# Reshaping a minibinder for the phosphatase SixA

A phenylalanine juts from a helix of SixA, a phosphohistidine phosphatase from a Clostridiaceae bacterium, offering a greasy foothold in a site that also holds tyrosines, histidines and arginines.

The target sequence: MNIILVRHAKAEQSFSKPDIQRDLNPNGKKDIRKKAQRLTEKLEKENKLYCFSSSANRARQTAEIIIEELEQQSFQIEKIEDLGIYHGDFTLVENELYNFENNDTLLIVGHQPTLSFWAREWSDNYISFSTGDMACFKILSESPLKAEFLWKIE

The starting 74-residue minibinder: MSPKELFEALLAQRNFGELLELVKNFNKDEVKEIFEDFMIYFFQELPSKGPSSWTDEDLDEFDEIMAYMEKKLQ

Folding the sequences together gives this model.
């Protein structure tokens, strides 16, 4: 089973709206679309894909673009929105790991610095994430959660 | 001023260029203390308390410094 951590794409800088409501900017949308196309080259179509997304607009929009590109390549993918990810709480994702099969792949669209901290906790590697970056890990055990870093799209 | 206090002062100024140069001159014990303290601090201060004044660019530059420190501890 693999987990792919994704930092949301580049968002607008707006001080006039709540942080959770900031949208992707045009360059962020173009960038994540290209990275999603590269992602399709690393996935196998026989595998079931799940996408957990933070509730922040920028994360939802990032997930939507990734899902669009995957579906255009005939991948099957389910989207799940989780406000906990916005708050840096992976408890729901970790609890759901027991319900997934060995060939399943989880995409998690979230935020810095949390993604780097979970990657370090799981794999003993500090993985940096610019906006739109993706890092893939192979799950080695679920209790405790341990993983091996495989590759990064940047 | 202690290495940690100097690190925090430069971070508060968002002077990431000087911050990186500072960390390059710390020994492994100094880097280890700072790295571990900030891993714990940021884990506890995630989005509900995250630096609302930090831009995505600020997070990118800080992340580079954290990656440098981790690599130095290897």
């Amino acid at each position: 089973m693999n987990i792919i951590l994704v930092r949301h794409a580049k968002a607008e800088q707006s001080f006039s709206k709540p942080d959770i409501q900031r949208d992707l900017n045009p360059n962020g949308k173009k960038d994540i679309r290209k990275k999603a196309q590269r992602l399709t080259e690393k996935l196998e179509k026989e595998n079931k894909l799940y996408c957990f997304s933070s509730s922040a607009n920028r994360a939802r929009q990032t997930a939507e673009i990734i899902i669009e590109e995957l579906e255009q390549q005939s991948f099957q993918i389910e989207k799940i929105e989780d406000l906990g990810i916005y708050h840096g709480d992976f408890t729901l994702v970790e609890n759901e790991l027991y319900n997934f099969e060995n060939n399943d792949t989880l995409l998690i669209v979230g935020h810095q610095p949390t993604l780097s901290f979970w990657a370090r906790e799981w794999s003993d590697n500090y993985i940096s994430f610019s906006t739109g970056d993706m890092a893939c890990f192979k799950i080695l055990s679920e209790s405790p959660l341990k993983a091996e870093f495989l590759w990064k799209i940047e | 001023m202690s290495p940690k206090e100097l690190f925090e002062a430069l971070l508060a100024q968002r002077n990431f260029g000087e911050l990186l140069e500072l960390v390059k001159n710390f020994n492994k014990d100094e880097v280890k203390e700072i790295f571990e303290d900030f891993m714990i601090y940021f884990f506890q201060e995630l989005p509900s308390k995250g630096p609302s004044s930090w831009t995505d660019e600020d997070l990118d530059e800080f992340d580079e410094i954290m990656a440098y420190m981790e690599k130095k501890l290897q």

That phenylalanine is the target's Phe117. The binder's third helix lays hydrophobic side chains around it, while its fourth brings acidic ones to target Arg7 and Lys10. Each design below modifies the template, meaning the best design so far. Every structure and binding change here comes from a computer model's judgment of the interface, with nothing measured.

## T55S

Binder Thr55, in a loop, only grazes target Gln13. Does trimming it to serine matter?

Prediction: Predicted binding is essentially unchanged, and the template stays. Ser55 has no lasting partner, so the missing methyl group probably contributes little.

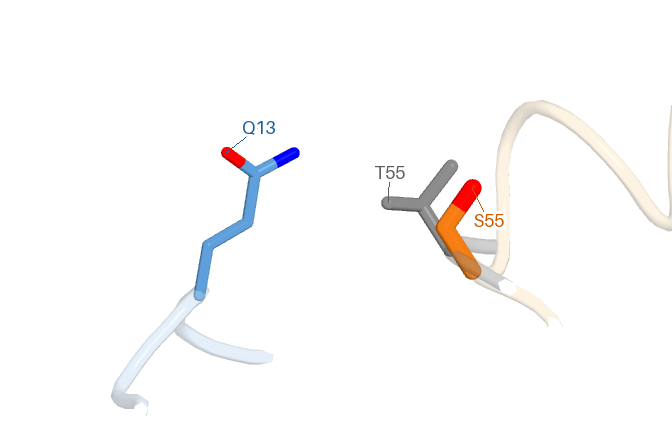
T55S beside target Gln13, with the old side chain in gray, the new one in orange and the target in blue. Only one of the repeated predictions is pictured each time, with dashes for its possible hydrogen bonds; a bond that most other predictions lack is treated as absent in the text.

## P47Q and S52A

Binder Pro47, in helix 3, brushes target His87 and Gly88, while loop residue Ser52 has no steady contact. What do glutamine and alanine do here?

Prediction: The predicted effect is positive, and both join the template. Gln47 makes no stable contact, but Ala52 rests against target Asp19. Binder Pro51 gains target His87 and binder Phe62 gains target Pro113 and Phe117, although some packing on target Tyr126 disappears. Better seating may explain the gain, and either substitution could be responsible.

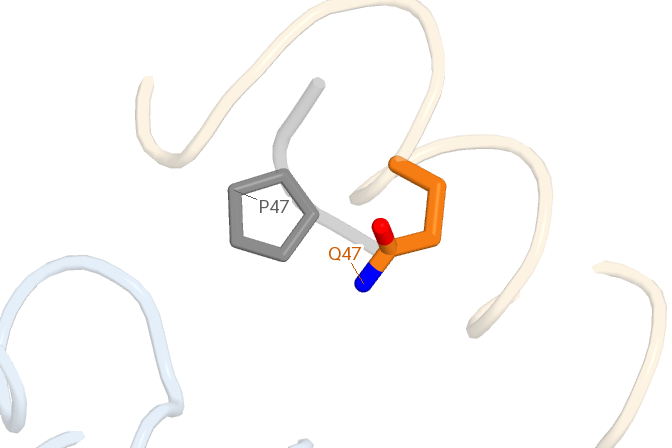
P47Q, with the old binder laid onto the new pose and no target residue close enough to draw.

## E70N

Binder Glu70, in helix 4, lies against target Tyr126 and hydrogen-bonds to its backbone. How does a shorter, neutral asparagine fare?

Prediction: This design is predicted to bind better and becomes the template. Asn70 still touches Tyr126 without the backbone bond, and binder Phe35 regains that tyrosine. Polar contacts are also lost elsewhere, so the interface offers no clear explanation.

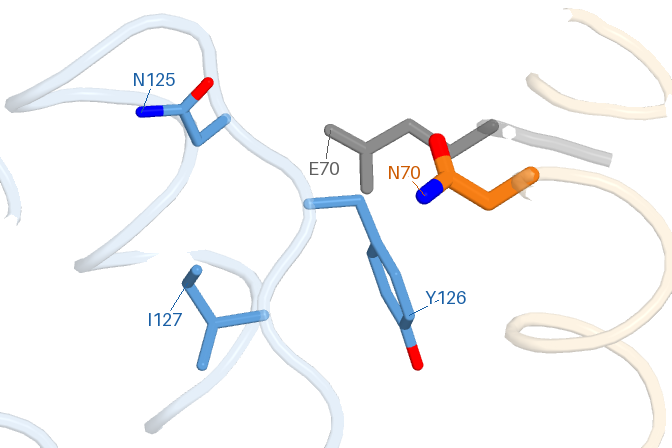
E70N with target Asn125, Tyr126 and Ile127.

## M39W and P51M

Binder Met39, in helix 3, touches target Phe117, Arg120 and Tyr126, and the binder loop's Pro51 meets target Tyr86 and His87. What happens when both grow?

Prediction: Predicted binding is much weaker, so neither is kept. Trp39 adds target Ser116, and Met51 trades its partners for target His111. The bulky indole may fit awkwardly, or the loop may miss its old contacts.

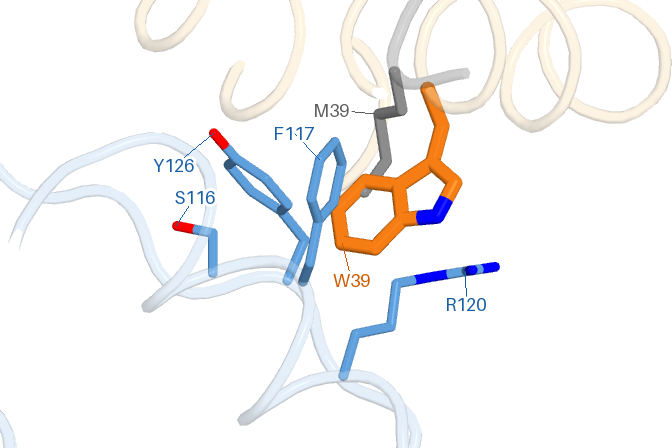
M39W among target Ser116, Phe117, Arg120 and Tyr126.

## D56R and E57Q

In helix 4, binder Asp56 forms a salt bridge with target Arg22, and binder Glu57 hydrogen-bonds to target Gln13. What if one charge is reversed and the other removed?

Prediction: The predicted effect is strongly negative, and the template stands. The pose shifts and Gln57 loses contact. Arg56 bonds to the backbone of target Tyr86 and Gln112 but sits near target Arg58. Exchanging a salt bridge for repulsion plausibly contributes.

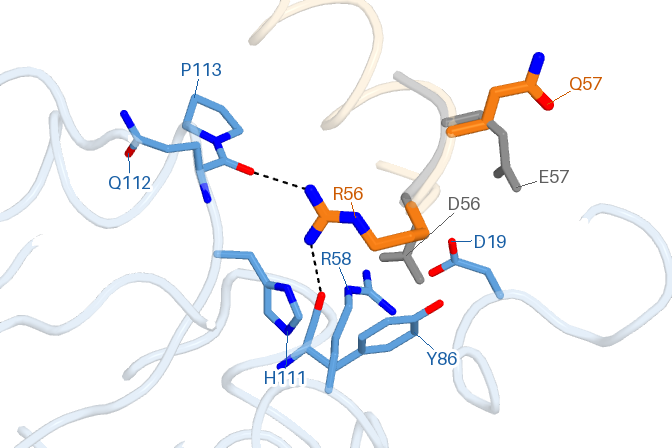
D56R and E57Q with target Asp19, Arg58, Tyr86 and Gln112, the old binder laid onto the new pose.

## F35Y, F38A, M39V and P51L

On binder helix 3, Phe35 touches target Tyr126, Phe38 has no steady partner, and Met39 spans target Phe117, Arg120 and Tyr126. Binder Pro51 meets target Tyr86 and His87. What comes of replacing them together?

Prediction: Predicted binding is improved, and all four are carried forward. Tyr35 keeps Tyr126, Ala38 stays off the target, and Val39 touches only Phe117. Leu51 settles against target Tyr86 and His111, while binder Asp63 exchanges a backbone bond to target Phe129 for hydrogen bonds to target Tyr126 and Ser128. Leucine may suit those aromatic neighbors, but its share cannot be separated.

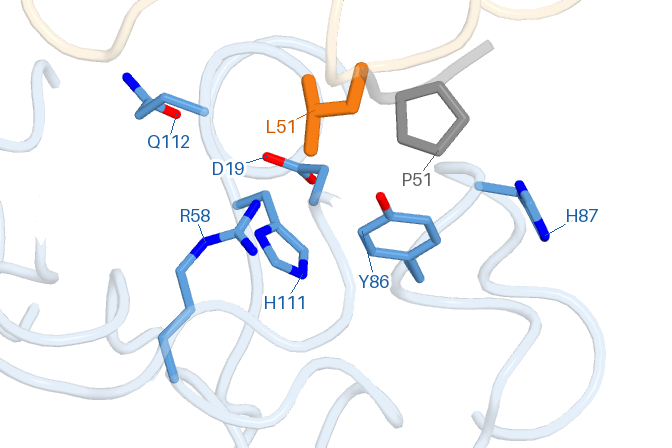
P51L with nearby target residues, including Tyr86, His87 and His111.

## P3R, D29E, L46K and M66L

Binder Pro3 and Asp29 lie off the interface. Binder Leu46 leans on target His87, and binder Met66 on target Phe117 and Tyr126. How does this set of substitutions do?

Prediction: It is predicted to bind far worse and is dropped. Lys46 only skims target His87 and Gly88, and Leu66 loses Phe117. Weaker hydrophobic packing is a likely cause.

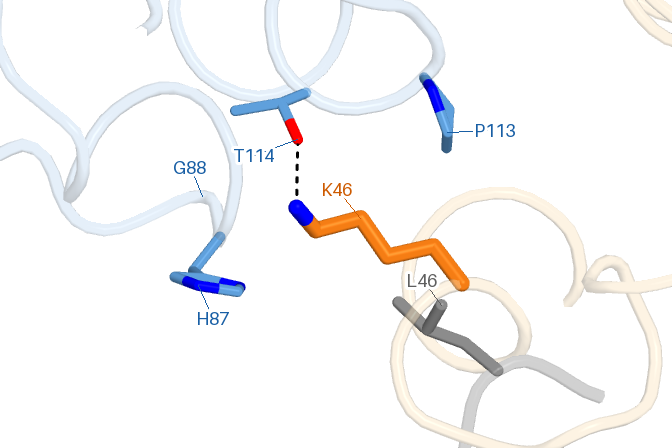
L46K near target His87, Gly88, Pro113 and Thr114, the old binder laid onto the new pose.

## L46T, D56E, E57R and M66I

Binder Leu46 touches target His87, and binder Met66 reaches target Phe117 and Tyr126. The binder's Asp56 and Glu57 pair with target Arg22 and Gln13, respectively. What follows from altering both shape and charge?

Prediction: Predicted binding is sharply reduced, leaving the template in place. Thr46 and Arg57 disengage, and Ile66 loses Tyr126. Glu56 bridges target Arg22 and Arg58 but approaches the like charge of target Asp19. The losses appear to outweigh the added salt bridge.

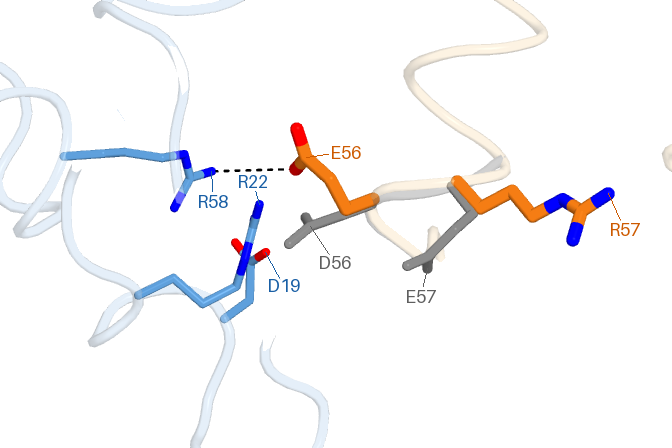
D56E and E57R with target Asp19, Arg22 and Arg58, the old binder laid onto the new pose.

## W54M

Binder Trp54 sits in the loop without steadily touching the target. What does methionine do in its place?

Prediction: Predicted binding is far weaker, so tryptophan stays. Met54 also lacks a target partner, and binder Tyr35 moves from target Tyr126 to Arg120. The contacts hardly explain such a loss; the tryptophan may brace the binder's own loop.

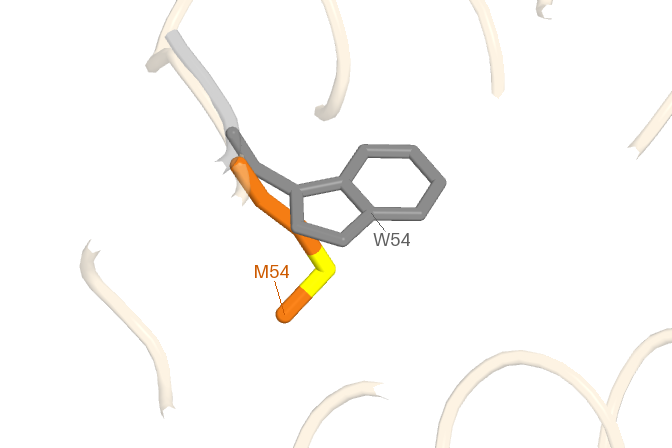
W54M, with no target residue close enough to draw.

## F42I and L51V

Binder Phe42, in helix 3, covers target Pro113, Thr114 and Phe117, and binder Leu51 touches target Tyr86 and His111. How do smaller, beta-branched side chains compare?

Prediction: The design is predicted to bind much worse and is set aside. Ile42 loses Thr114 and Val51 loses His111, suggesting that reach matters at one or both positions.

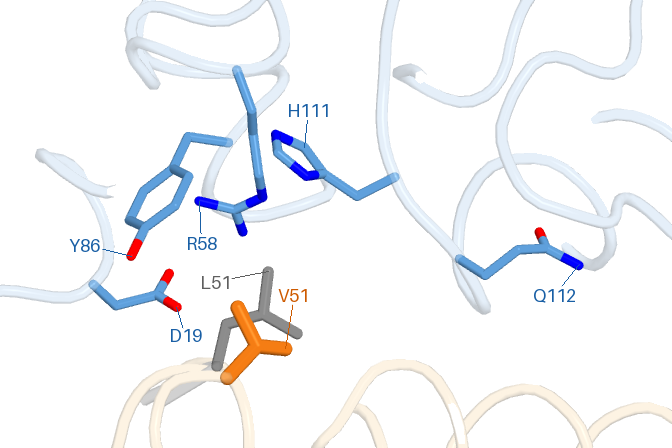
L51V with target Asp19, Arg58, Tyr86, His111 and Gln112.

## L51I and F62M

Binder Leu51 rests on target Tyr86 and His111, and binder Phe62, in helix 4, on target Pro113. What about an isomer at the first and a flexible chain at the second?

Prediction: The predicted effect is heavily negative, and neither is adopted. Ile51 retains its partners, whereas Met62 comes away from the target. That points toward the lost ring, though isoleucine's shape could also matter.

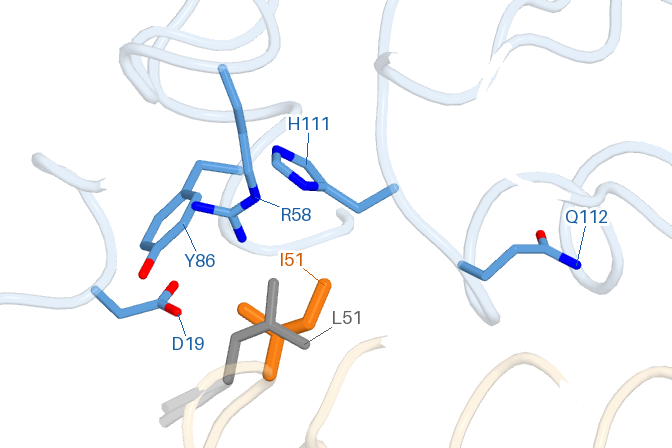
L51I with target Asp19, Arg58, Tyr86, His111 and Gln112.

## L59F

Binder Leu59, in helix 4, just reaches target Arg7, Gln112 and Pro113. What does a phenyl ring do there?

Prediction: Predicted binding is greatly reduced, and leucine remains. Phe59 presses against Gln112 and Pro113, but binder Tyr35 leaves target Tyr126 and binder Ala52 leaves target Asp19. The ring may act as a wedge.

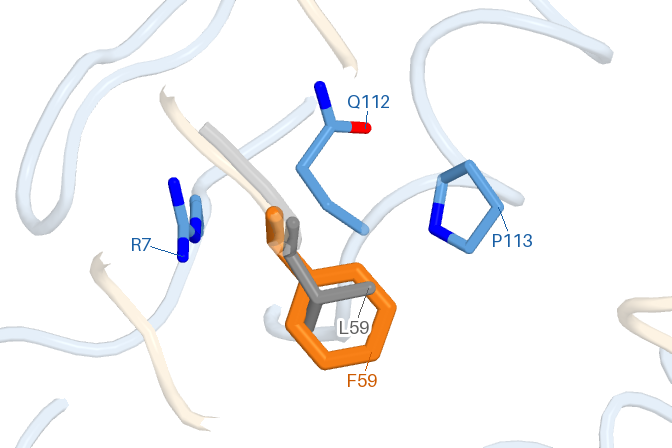
L59F beside target Arg7, Gln112 and Pro113.

## L59I

What if the same leucine, lightly touching target Arg7, Gln112 and Pro113, becomes isoleucine?

Prediction: The predicted effect is about neutral, and the template keeps leucine. Ile59 contacts the same target residues as phenylalanine does, which suggests that the ring's trouble is bulk.

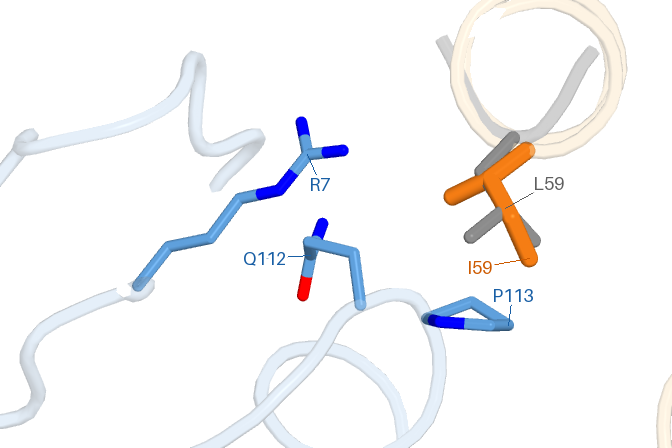
L59I beside target Arg7, Gln112 and Pro113.

## P3R and E64K

Neither binder Pro3, in helix 1, nor Glu64, in helix 4, has a regular target partner. Does making both positively charged matter?

Prediction: Predicted binding is stronger, and both enter the template. Neither new side chain engages the target, so contacts do not explain the gain. An effect on the binder's own fold is possible.

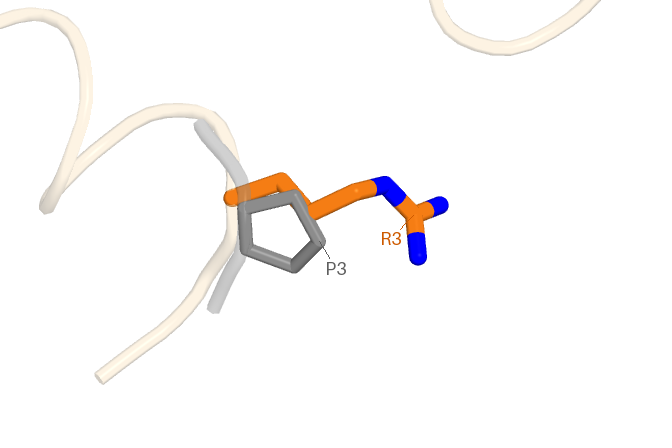
P3R, with no target residue close enough to draw.

## S48H and T55S

Binder Ser48, in helix 3, and Thr55, in the loop, hold no lasting contact with the target. What do histidine and serine bring?

Prediction: Predicted binding is practically unchanged, and neither is retained. Both new residues stay off the interface, consistent with tolerant positions.

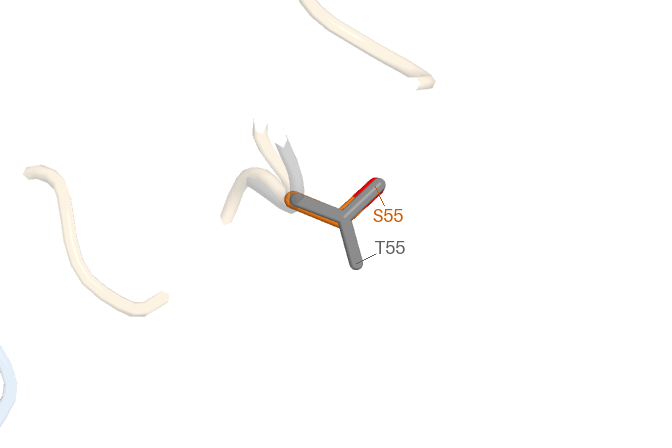
T55S, with no target residue close enough to draw.

## R14K and W54M

Binder loop residues Arg14 and Trp54 both lack steady target contacts. How does W54M behave alongside a conservative lysine substitution?

Prediction: This design is predicted to bind far worse and is discarded. Neither new residue meets the target, while binder Phe42 loses target Thr114 and binder Leu46 loses target His87. Given its effect alone, W54M is the likely cause.

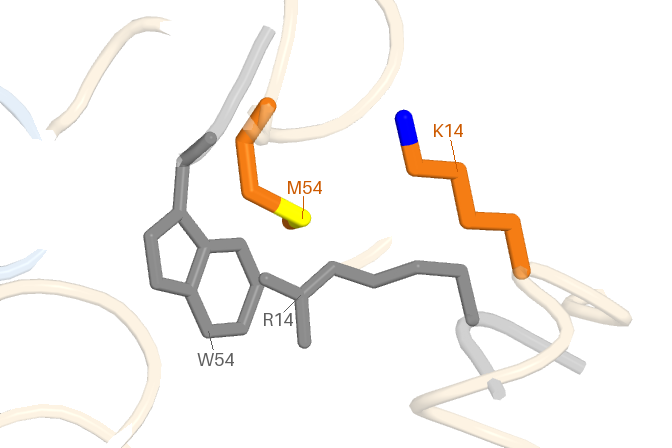
R14K and W54M, with no target residue close enough to draw.

## The resulting design

The best design is the one made by adding P3R and E64K, and it also carries F35Y, F38A, M39V, P47Q, P51L, S52A and E70N. It is predicted to bind far better than the start, with a confidently modelled interface.

Its sequence: MSRKELFEALLAQRNFGELLELVKNFNKDEVKEIYEDAVIYFFQELQSKGLASWTDEDLDEFDKIMAYMNKKLQ

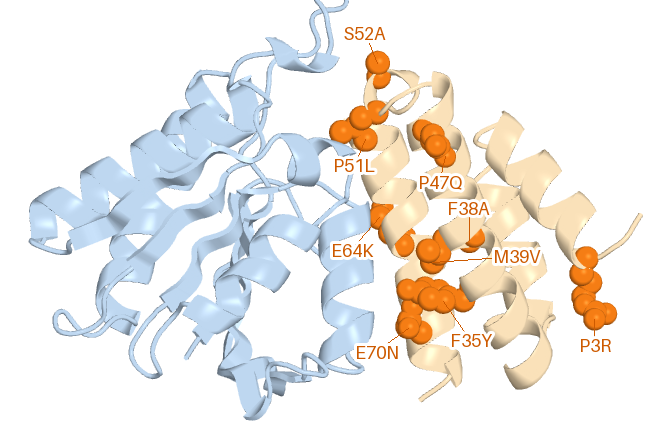
The final complex, with the target pale blue, the binder pale orange and side chains that differ from the start as orange spheres.

## What SixA wants from a binder

The predictions favor hydrophobic cover over target Pro113, Thr114 and Phe117, supplied by binder Val39, Phe42, Phe43, Phe62 and Met66. They also favor binder leucines at 46, against target His87, and at 51, against target Tyr86 and His111. Binder Tyr35, Met66, Ala67 and Asn70 gather around target Tyr126.

On the polar side, the favored design pairs binder Asp56 with target Arg22 and binder Asp60 with target Arg7, while binder Asp63 hydrogen-bonds to target Gln112, Tyr126 and Ser128. Most of these preferences rest on grouped substitutions or on contacts alone.

The clearest predicted penalties come from a phenyl ring at binder position 59 and from replacing Trp54 with methionine, even though Trp54 has no steady target contact. Less directly, the predictions discourage positive charge at binder positions 46 and 56, tryptophan at 39, and removing the rings at 42 and 62.